The target is a bacterial colicin E5-related ribonuclease, possibly a single domain of it: MGGVTKRVTTQFEKKIEKQMGKRGWDKDSVNSTIESPHKTVSTRDTRWNSDGTRRDEPATAYIREDGHYVVRNDNDGTIVQISNLNKADWRSPFE

The starting nanobody, numbered sequentially along its chain: EVQLVESGGGLVQAGGSLRLSCVASGISISNDELAWYRQPPGNERDWVATISPVGTAYADSVKGRFTVSRDNAKNTLYLQMNSLEPEDTATYYCWDQNEDIWGQGTLVTVSS

The predicted pose of the binder on its target:
Amino acid sequence: MGGVTKRVTTQFEKKIEKQMGKRGWDKDSVNSTIESPHKTVSTRDTRWNSDGTRRDEPATAYIREDGHYVVRNDNDGTIVQISNLNKADWRSPFE
Amino acid sequence: EVQLVESGGGLVQAGGSLRLSCVASGISISNDELAWYRQPPGNERDWVATISPVGTAYADSVKGRFTVSRDNAKNTLYLQMNSLEPEDTATYYCWDQNEDIWGQGTLVTVSS
Repeated sequence: MGGVTKRVTTQFEKKIEKQMGKRGWDKDSVNSTIESPHKTVSTRDTRWNSDGTRRDEPATAYIREDGHYVVRNDNDGTIVQISNLNKADWRSPFE
Repeated sequence: EVQLVESGGGLVQAGGSLRLSCVASGISISNDELAWYRQPPGNERDWVATISPVGTAYADSVKGRFTVSRDNAKNTLYLQMNSLEPEDTATYYCWDQNEDIWGQGTLVTVSS
């Protein structure tokens, strides 16, 4: 309990904020999933930047018991992808 | 108008290959979550493959035989299908999950 371990702060970019409402998420439910996942899977963030370059950075999928998930970039805390809670036929790439 | 249009389907012998294309217009598909689904005759639509910034995933029945990819400059999603089997016979659909838009489908028939 002595040292402070800095954690990456979750960042919600405009695209993700727009998607959250459509997909049934809010900031509290995203944060709860990251804090208390059923399981986690290591993955990569390969998003294209606006300058045309492509990321290749570590990311983590935080997966709920029902299989829905949030993916966060481990380096900068940006949310890369969220599953759609409003789609019964959503397929997770992590199963 | 926003559209996804699949092409590249046709009749092929078992063991053969096809490449399907899904061209998007009216939207950019860069960094979108894109998927291929298929509907075999008389059956429900089944998931085939997904591509997104967090990687690719494949249904077990197609792993090692199918490859999903995208070309952002052409605003196009691809499905390379190798070692085709009669069980792969289906109408193949592309889906942009971000926009919740489906294409019209392209028929693939694999003969014995």

All structures and effects on binding here were predicted by a model, not measured in a laboratory.

The first mutant, D32E/S52N, scored below the starting design. In the binder's CDR1, Glu32 kept the salt bridge that Asp32 had made to the target's Lys15. In CDR2, Asn52 lost the serine's hydrogen bond to target Gln81 and only grazed that residue and Tyr69, which may explain the decline.

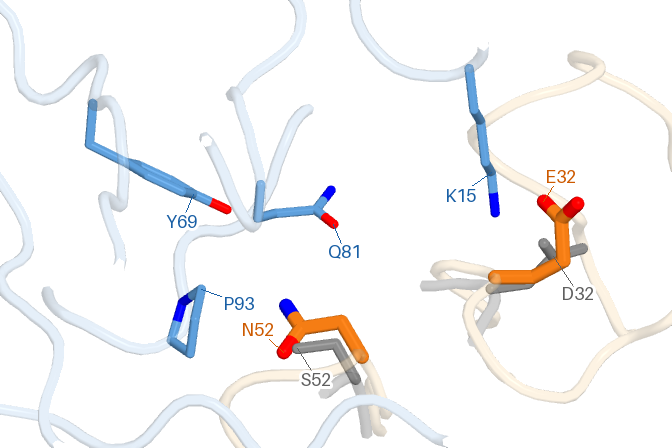
D32E/S52N near target Lys15, Tyr69 and Gln81, with old side chains gray, new ones orange and target residues blue. These views use one predicted model apiece and draw its polar contacts as dashes; the description keeps to bonds found in a majority of the models.

N31G/E33R was far less likely to bind, by the model, which could not place it reliably. In CDR1, Asn31 had lain against target Arg47 and Trp48, hydrogen-bonding to the latter's backbone, while Glu33 had paired with target Arg23. Glycine removed one side chain and arginine reversed the other's charge; either could have been costly.

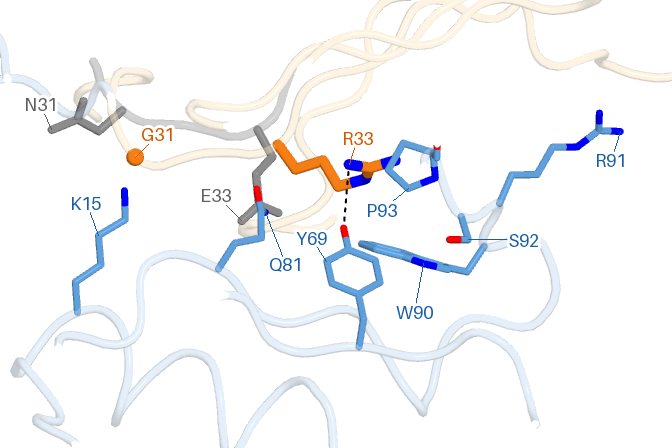
N31G/E33R with target Lys15, Tyr69, Gln81 and Trp90.

V54E scored far below the starting design and had no dependable pose. The binder's Val54, in CDR2, had nestled against target Val71, Val80, Gln81 and Phe94, its backbone hydrogen-bonded to Thr43. That largely nonpolar patch probably offered a carboxylate little in exchange for shedding water.

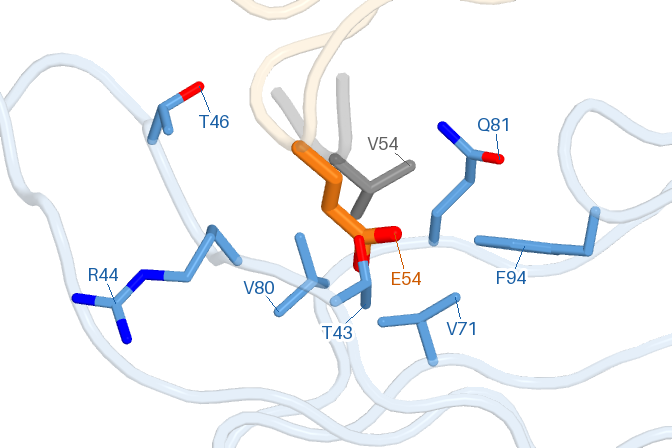
V54E laid onto the earlier pose, with target Thr43, Val71, Val80 and Phe94.

By the model, V54Q/D100L was much less likely to bind, and its placement was uncertain. The binder's Asp100, in CDR3, had made no lasting contact, so suspicion fell on the longer, polar side chain replacing Val54, though the pairing left this unproven.

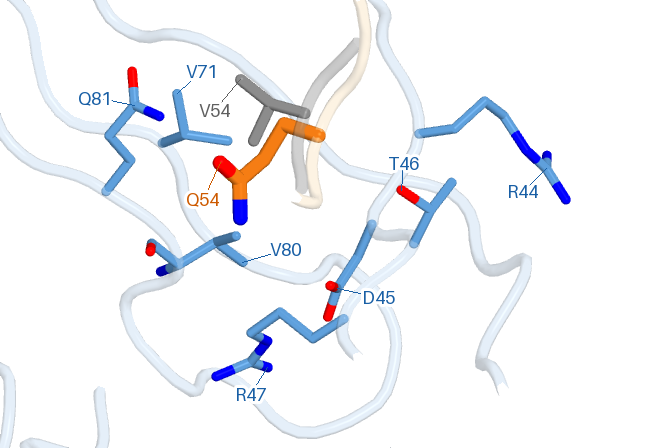
V54Q laid onto the earlier pose, with target Asp45, Val71 and Val80.

S30K/S52D also scored far lower, with no credible docking. The binder's Ser30 had no regular partner, whereas Ser52 had bonded to target Gln81. Aspartate may have fitted that spot poorly, or lysine may have been unwelcome near a surface rich in basic residues.

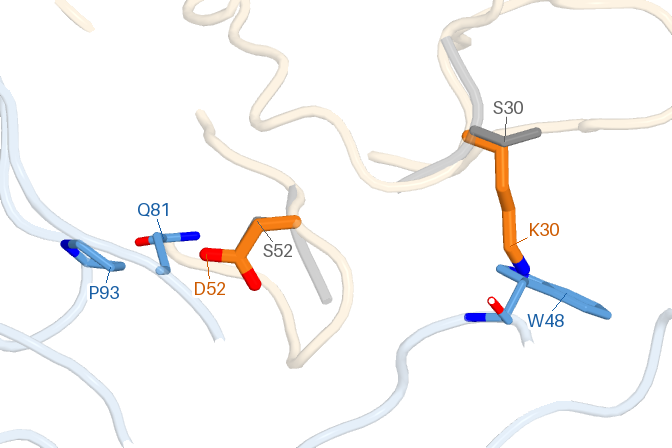
S30K/S52D laid onto the earlier pose, with target Trp48, Gln81 and Pro93.

P53E/N98D fell far below the starting design and yielded no trustworthy complex. The binder's Pro53 had rested on target Arg47 and made backbone hydrogen bonds to Thr46, while Asn98 in CDR3 had only brushed the target. Losing proline's rigidity plausibly unsettled CDR2.

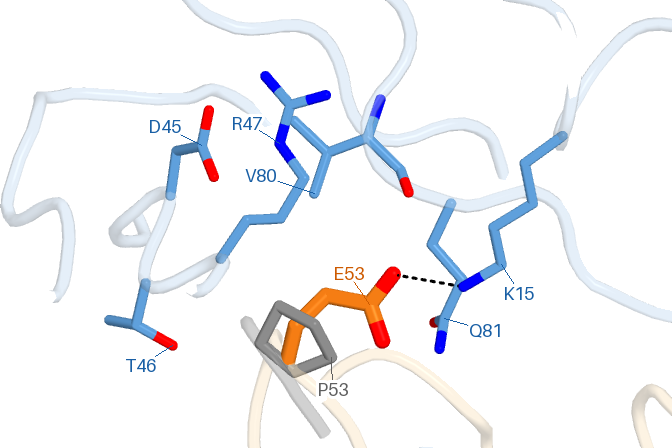
P53E with target Asp45, Thr46 and Arg47.

S30G/N98D scored above the starting design and became the incumbent. Where Asn98 had skimmed target Lys15, Gln19 and Arg23, Asp98 formed salt bridges to both basic residues and a hydrogen bond to the glutamine. Gly30 hardly reached target Trp48, and binder Arg70 came near the like-charged target Arg54. The new acid seemed the likelier source of the gain, which also pointed to P53E as the previous mutant's problem.

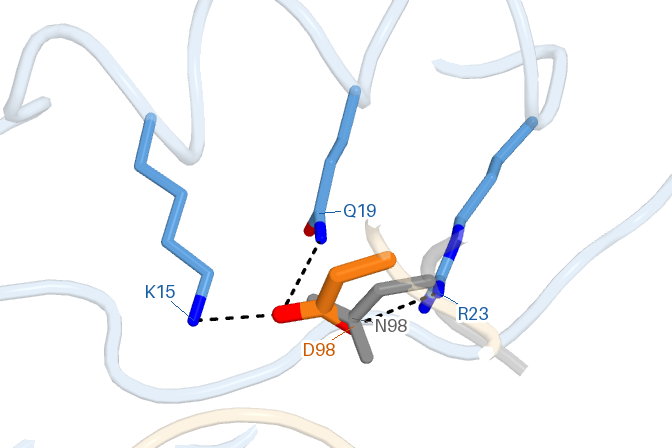
N98D with target Lys15, Gln19 and Arg23.

V54Q alone was far less likely to bind than the incumbent, by the model, and found no secure pose. Valine had covered target Val71, Val80 and Phe94, and in this background a polar amide apparently could not replace that hydrophobic contact.

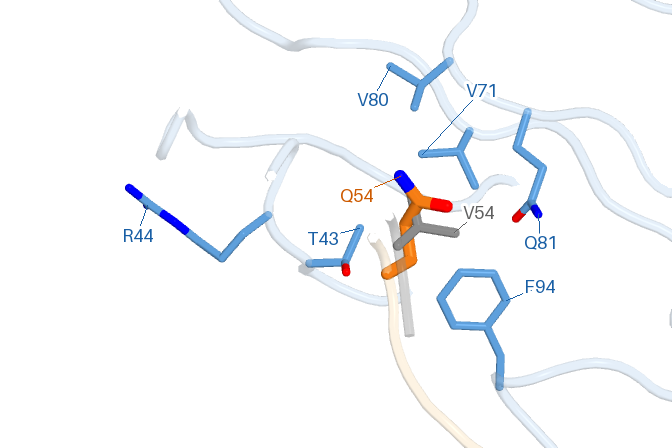
V54Q with target Val71, Val80, Gln81 and Phe94.

N31Y/A57N scored far below the incumbent, in a shifted pose. Tyr31 gave up the asparagine's hold on target Trp48 and spread across Asp45, Thr46, Arg47, Val80 and Gln81. Asn57 stayed on target Pro93, as alanine had, and bonded to the Ser92 backbone. The binder's Glu33 lost target Arg23 and its Ser52 lost Gln81, suggesting that the ring was accommodated at the expense of established interactions.

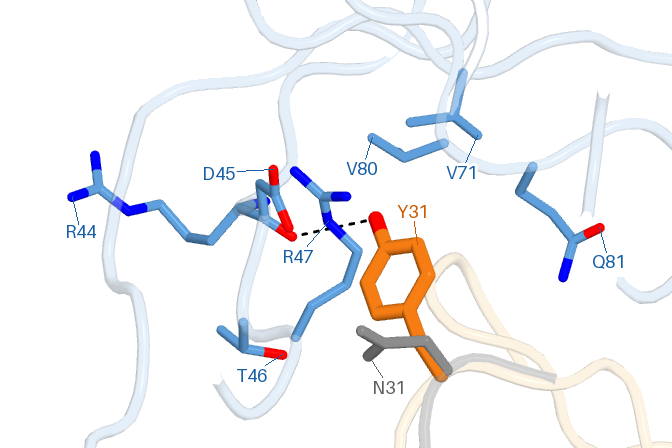
N31Y with target Arg44 to Arg47, Val80 and Gln81, the old binder laid onto the new pose.

The model rated D32N/S52W less likely to bind. Asn32 reduced the salt bridge with target Lys15 to a hydrogen bond, and Trp52 traded serine's bond to Gln81 for packing on Gln81, Arg91 and Pro93. The binder's Pro53 also lost its backbone pairing with target Thr46, perhaps because the indole crowded the loop.

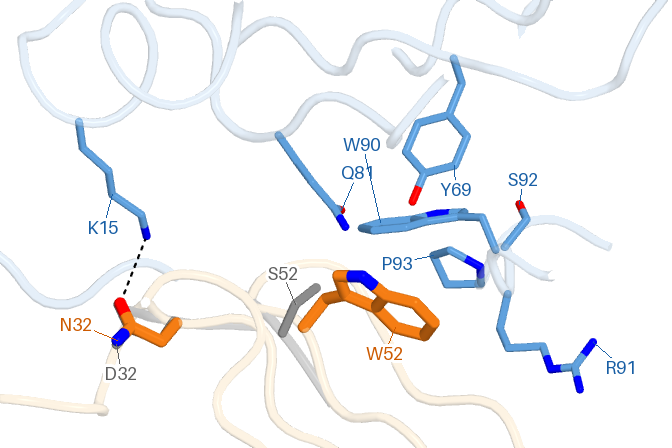
D32N/S52W with target Lys15, Gln81, Arg91 and Pro93.

G30L/S52H scored below the incumbent. Leu30 made fuller contact with target Trp48 than glycine had, and His52 kept the hydrogen bond to Gln81 while packing against it. The binder's Val54 slipped off target Phe94, but with gains elsewhere, the contacts did not clearly explain the result.

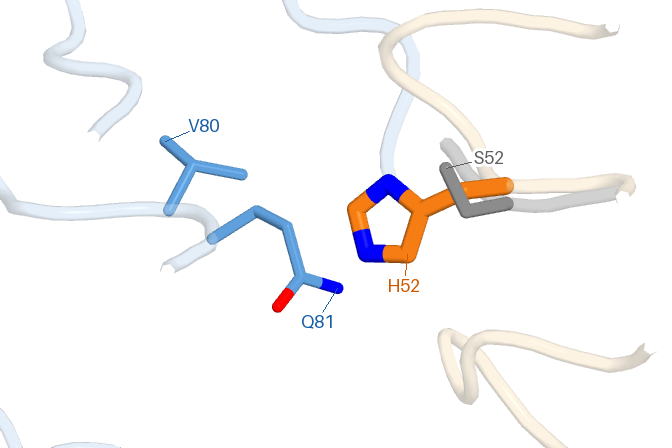
S52H with target Val80 and Gln81.

V54Q/G55I was more likely to bind, by the model, and took over as the incumbent. Gly55 had lacked a stable partner, but Ile55 lay against target Tyr69, Pro93 and Phe94. Gln54 left Phe94, kept Val71 and Val80, and hydrogen-bonded to target Asp45. The pose shifted, with binder Glu33 exchanging target Arg23 for Tyr69, and framework Tyr37 reaching the target's Arg91 backbone. Since V54Q alone had scored far lower, isoleucine made the difference, probably by supplying the hydrophobic cover that glutamine could not. G55I was not tried by itself.

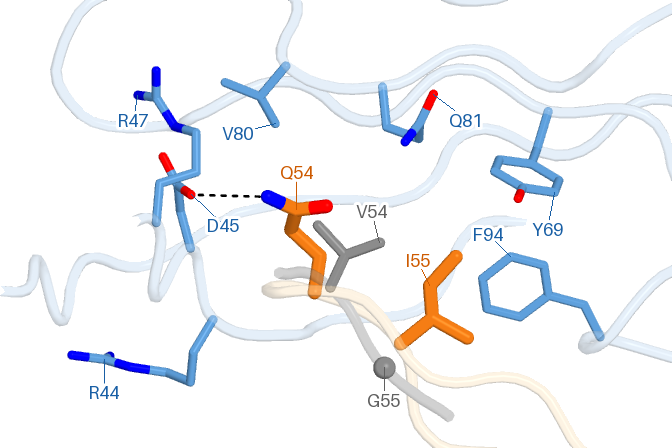
V54Q/G55I with target Asp45, Tyr69, Val80 and Phe94.

P53E/Q54E scored far below the new incumbent and could not be docked with confidence. It removed the proline that had held target Thr46 and Arg47, and put an acid where Gln54 had bonded to target Asp45. A looser loop and charge repulsion were both plausible causes.

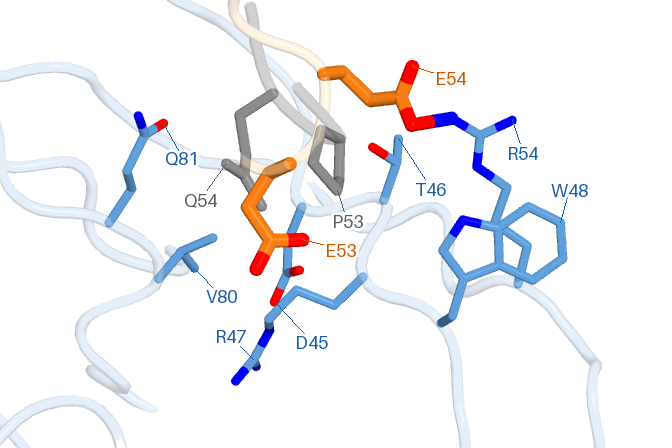
P53E/Q54E with target Asp45, Thr46, Arg47 and Val80.

N31D/P53K was much less likely to bind, by the model, with no settled pose. The binder's Asn31 and Pro53 had both leaned on target Arg47. Aspartate lacked the amide that had bonded to the target's Trp48 backbone, and lysine replaced a rigid ring with a flexible, positive chain that Arg47 might repel.

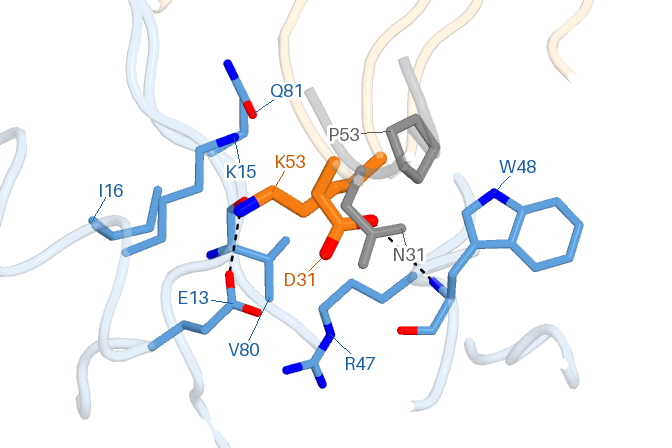
N31D/P53K with target Lys15, Arg47 and Trp48.

Q54P/Q97F scored far lower too, and its position was unresolved. Proline has no backbone NH and may have disturbed the bond from binder residue 54 to target Thr43. In CDR3, phenylalanine could not reproduce Gln97's hydrogen bonds to target Trp90 and the Ile82 backbone.

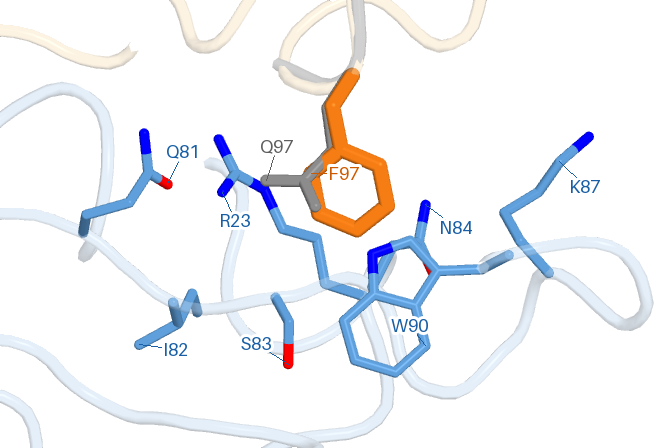
Q97F laid onto the earlier pose, with target Ile82, Ser83 and Trp90.

D98Q scored below the incumbent. Gln98 preserved the aspartate's hydrogen bonds to target Gln19 and Gln81 but lost the salt bridges to Lys15 and Arg23. As a lone substitution, it supported the idea that negative charge mattered here.

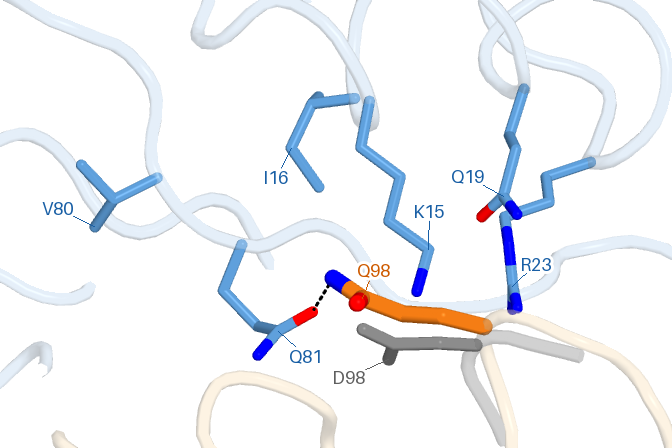
D98Q with target Lys15, Gln19, Arg23 and Gln81.

With Q97T the binder was more likely to bind, by the model, and this mutant became the incumbent. Thr97 gave up glutamine's hydrogen bonds to target Ile82 and Trp90, instead packing on Trp90 and bonding through its backbone to Asn84. Binder Asp98 also reached target Asn84, and binder Glu33 bonded to Trp90. The shorter side chain may have let CDR3 sit closer, outweighing lost contacts such as that between binder Gln54 and target Asp45.

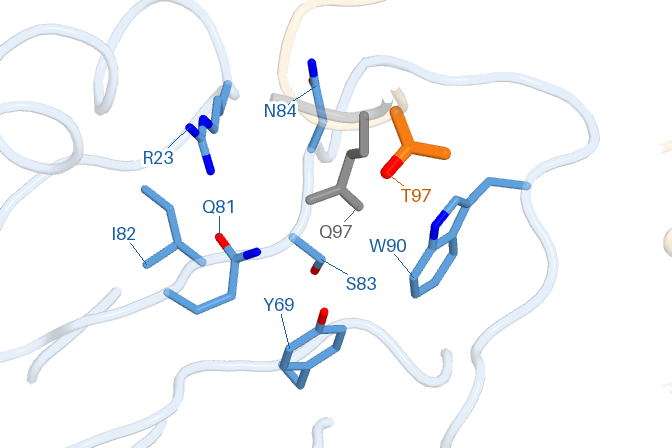
Q97T with target Ile82, Ser83, Asn84 and Trp90.

N31Y/Q54R scored far below the incumbent and gave no convincing pose. Tyrosine again displaced the asparagine bonded to the target's Trp48 backbone, and arginine brought bulk and charge to where Gln54 had touched target Val71. Their separate costs could not be told apart.

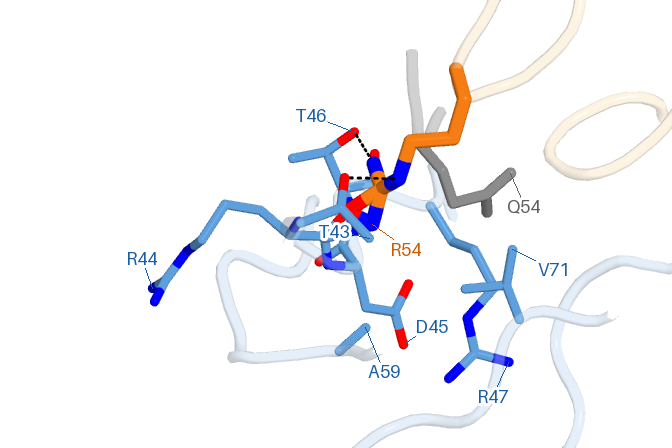
Q54R with target Thr43, Asp45, Arg47 and Val71.

The best design was therefore the Q97T mutant, carrying S30G/V54Q/G55I/Q97T/N98D. It scored far above the starting design, with a confidently predicted interface: EVQLVESGGGLVQAGGSLRLSCVASGISIGNDELAWYRQPPGNERDWVATISPQITAYADSVKGRFTVSRDNAKNTLYLQMNSLEPEDTATYYCWDTDEDIWGQGTLVTVSS

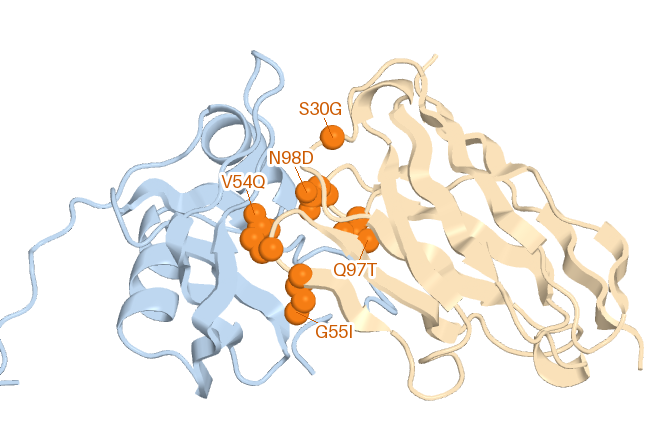
The final complex, target pale blue and binder pale orange, with side chains that differ from the start as orange spheres.

Overall, the predictions favored acidic binder residues facing the target's basic ones. Asp98 paired with Arg23, Asp32 with Lys15, Glu99 with Lys15 and Lys22, and Asp100 with Lys87, although only the charge at 98 was tested alone. They also favored hydrophobic cover from CDR2 over the target's Val71, Pro93 and Phe94, provided by valine at 54 or, better, by glutamine there with isoleucine at 55. Against target Trp90, compact threonine at binder position 97 was preferred to glutamine, with binder Trp95 and Glu33 contacting the same ring.

The binder's Asn31 and Pro53 held the target loop from Thr46 to Trp48, and a small serine sufficed at 52. Every mutant altering one of these three scored lower, though always alongside a second substitution. On these predictions, the things to avoid were charge at binder positions 53 and 54, bulky rings at 31 and 52, glutamine at 54 without its hydrophobic neighbor, and loss of the acid at 98.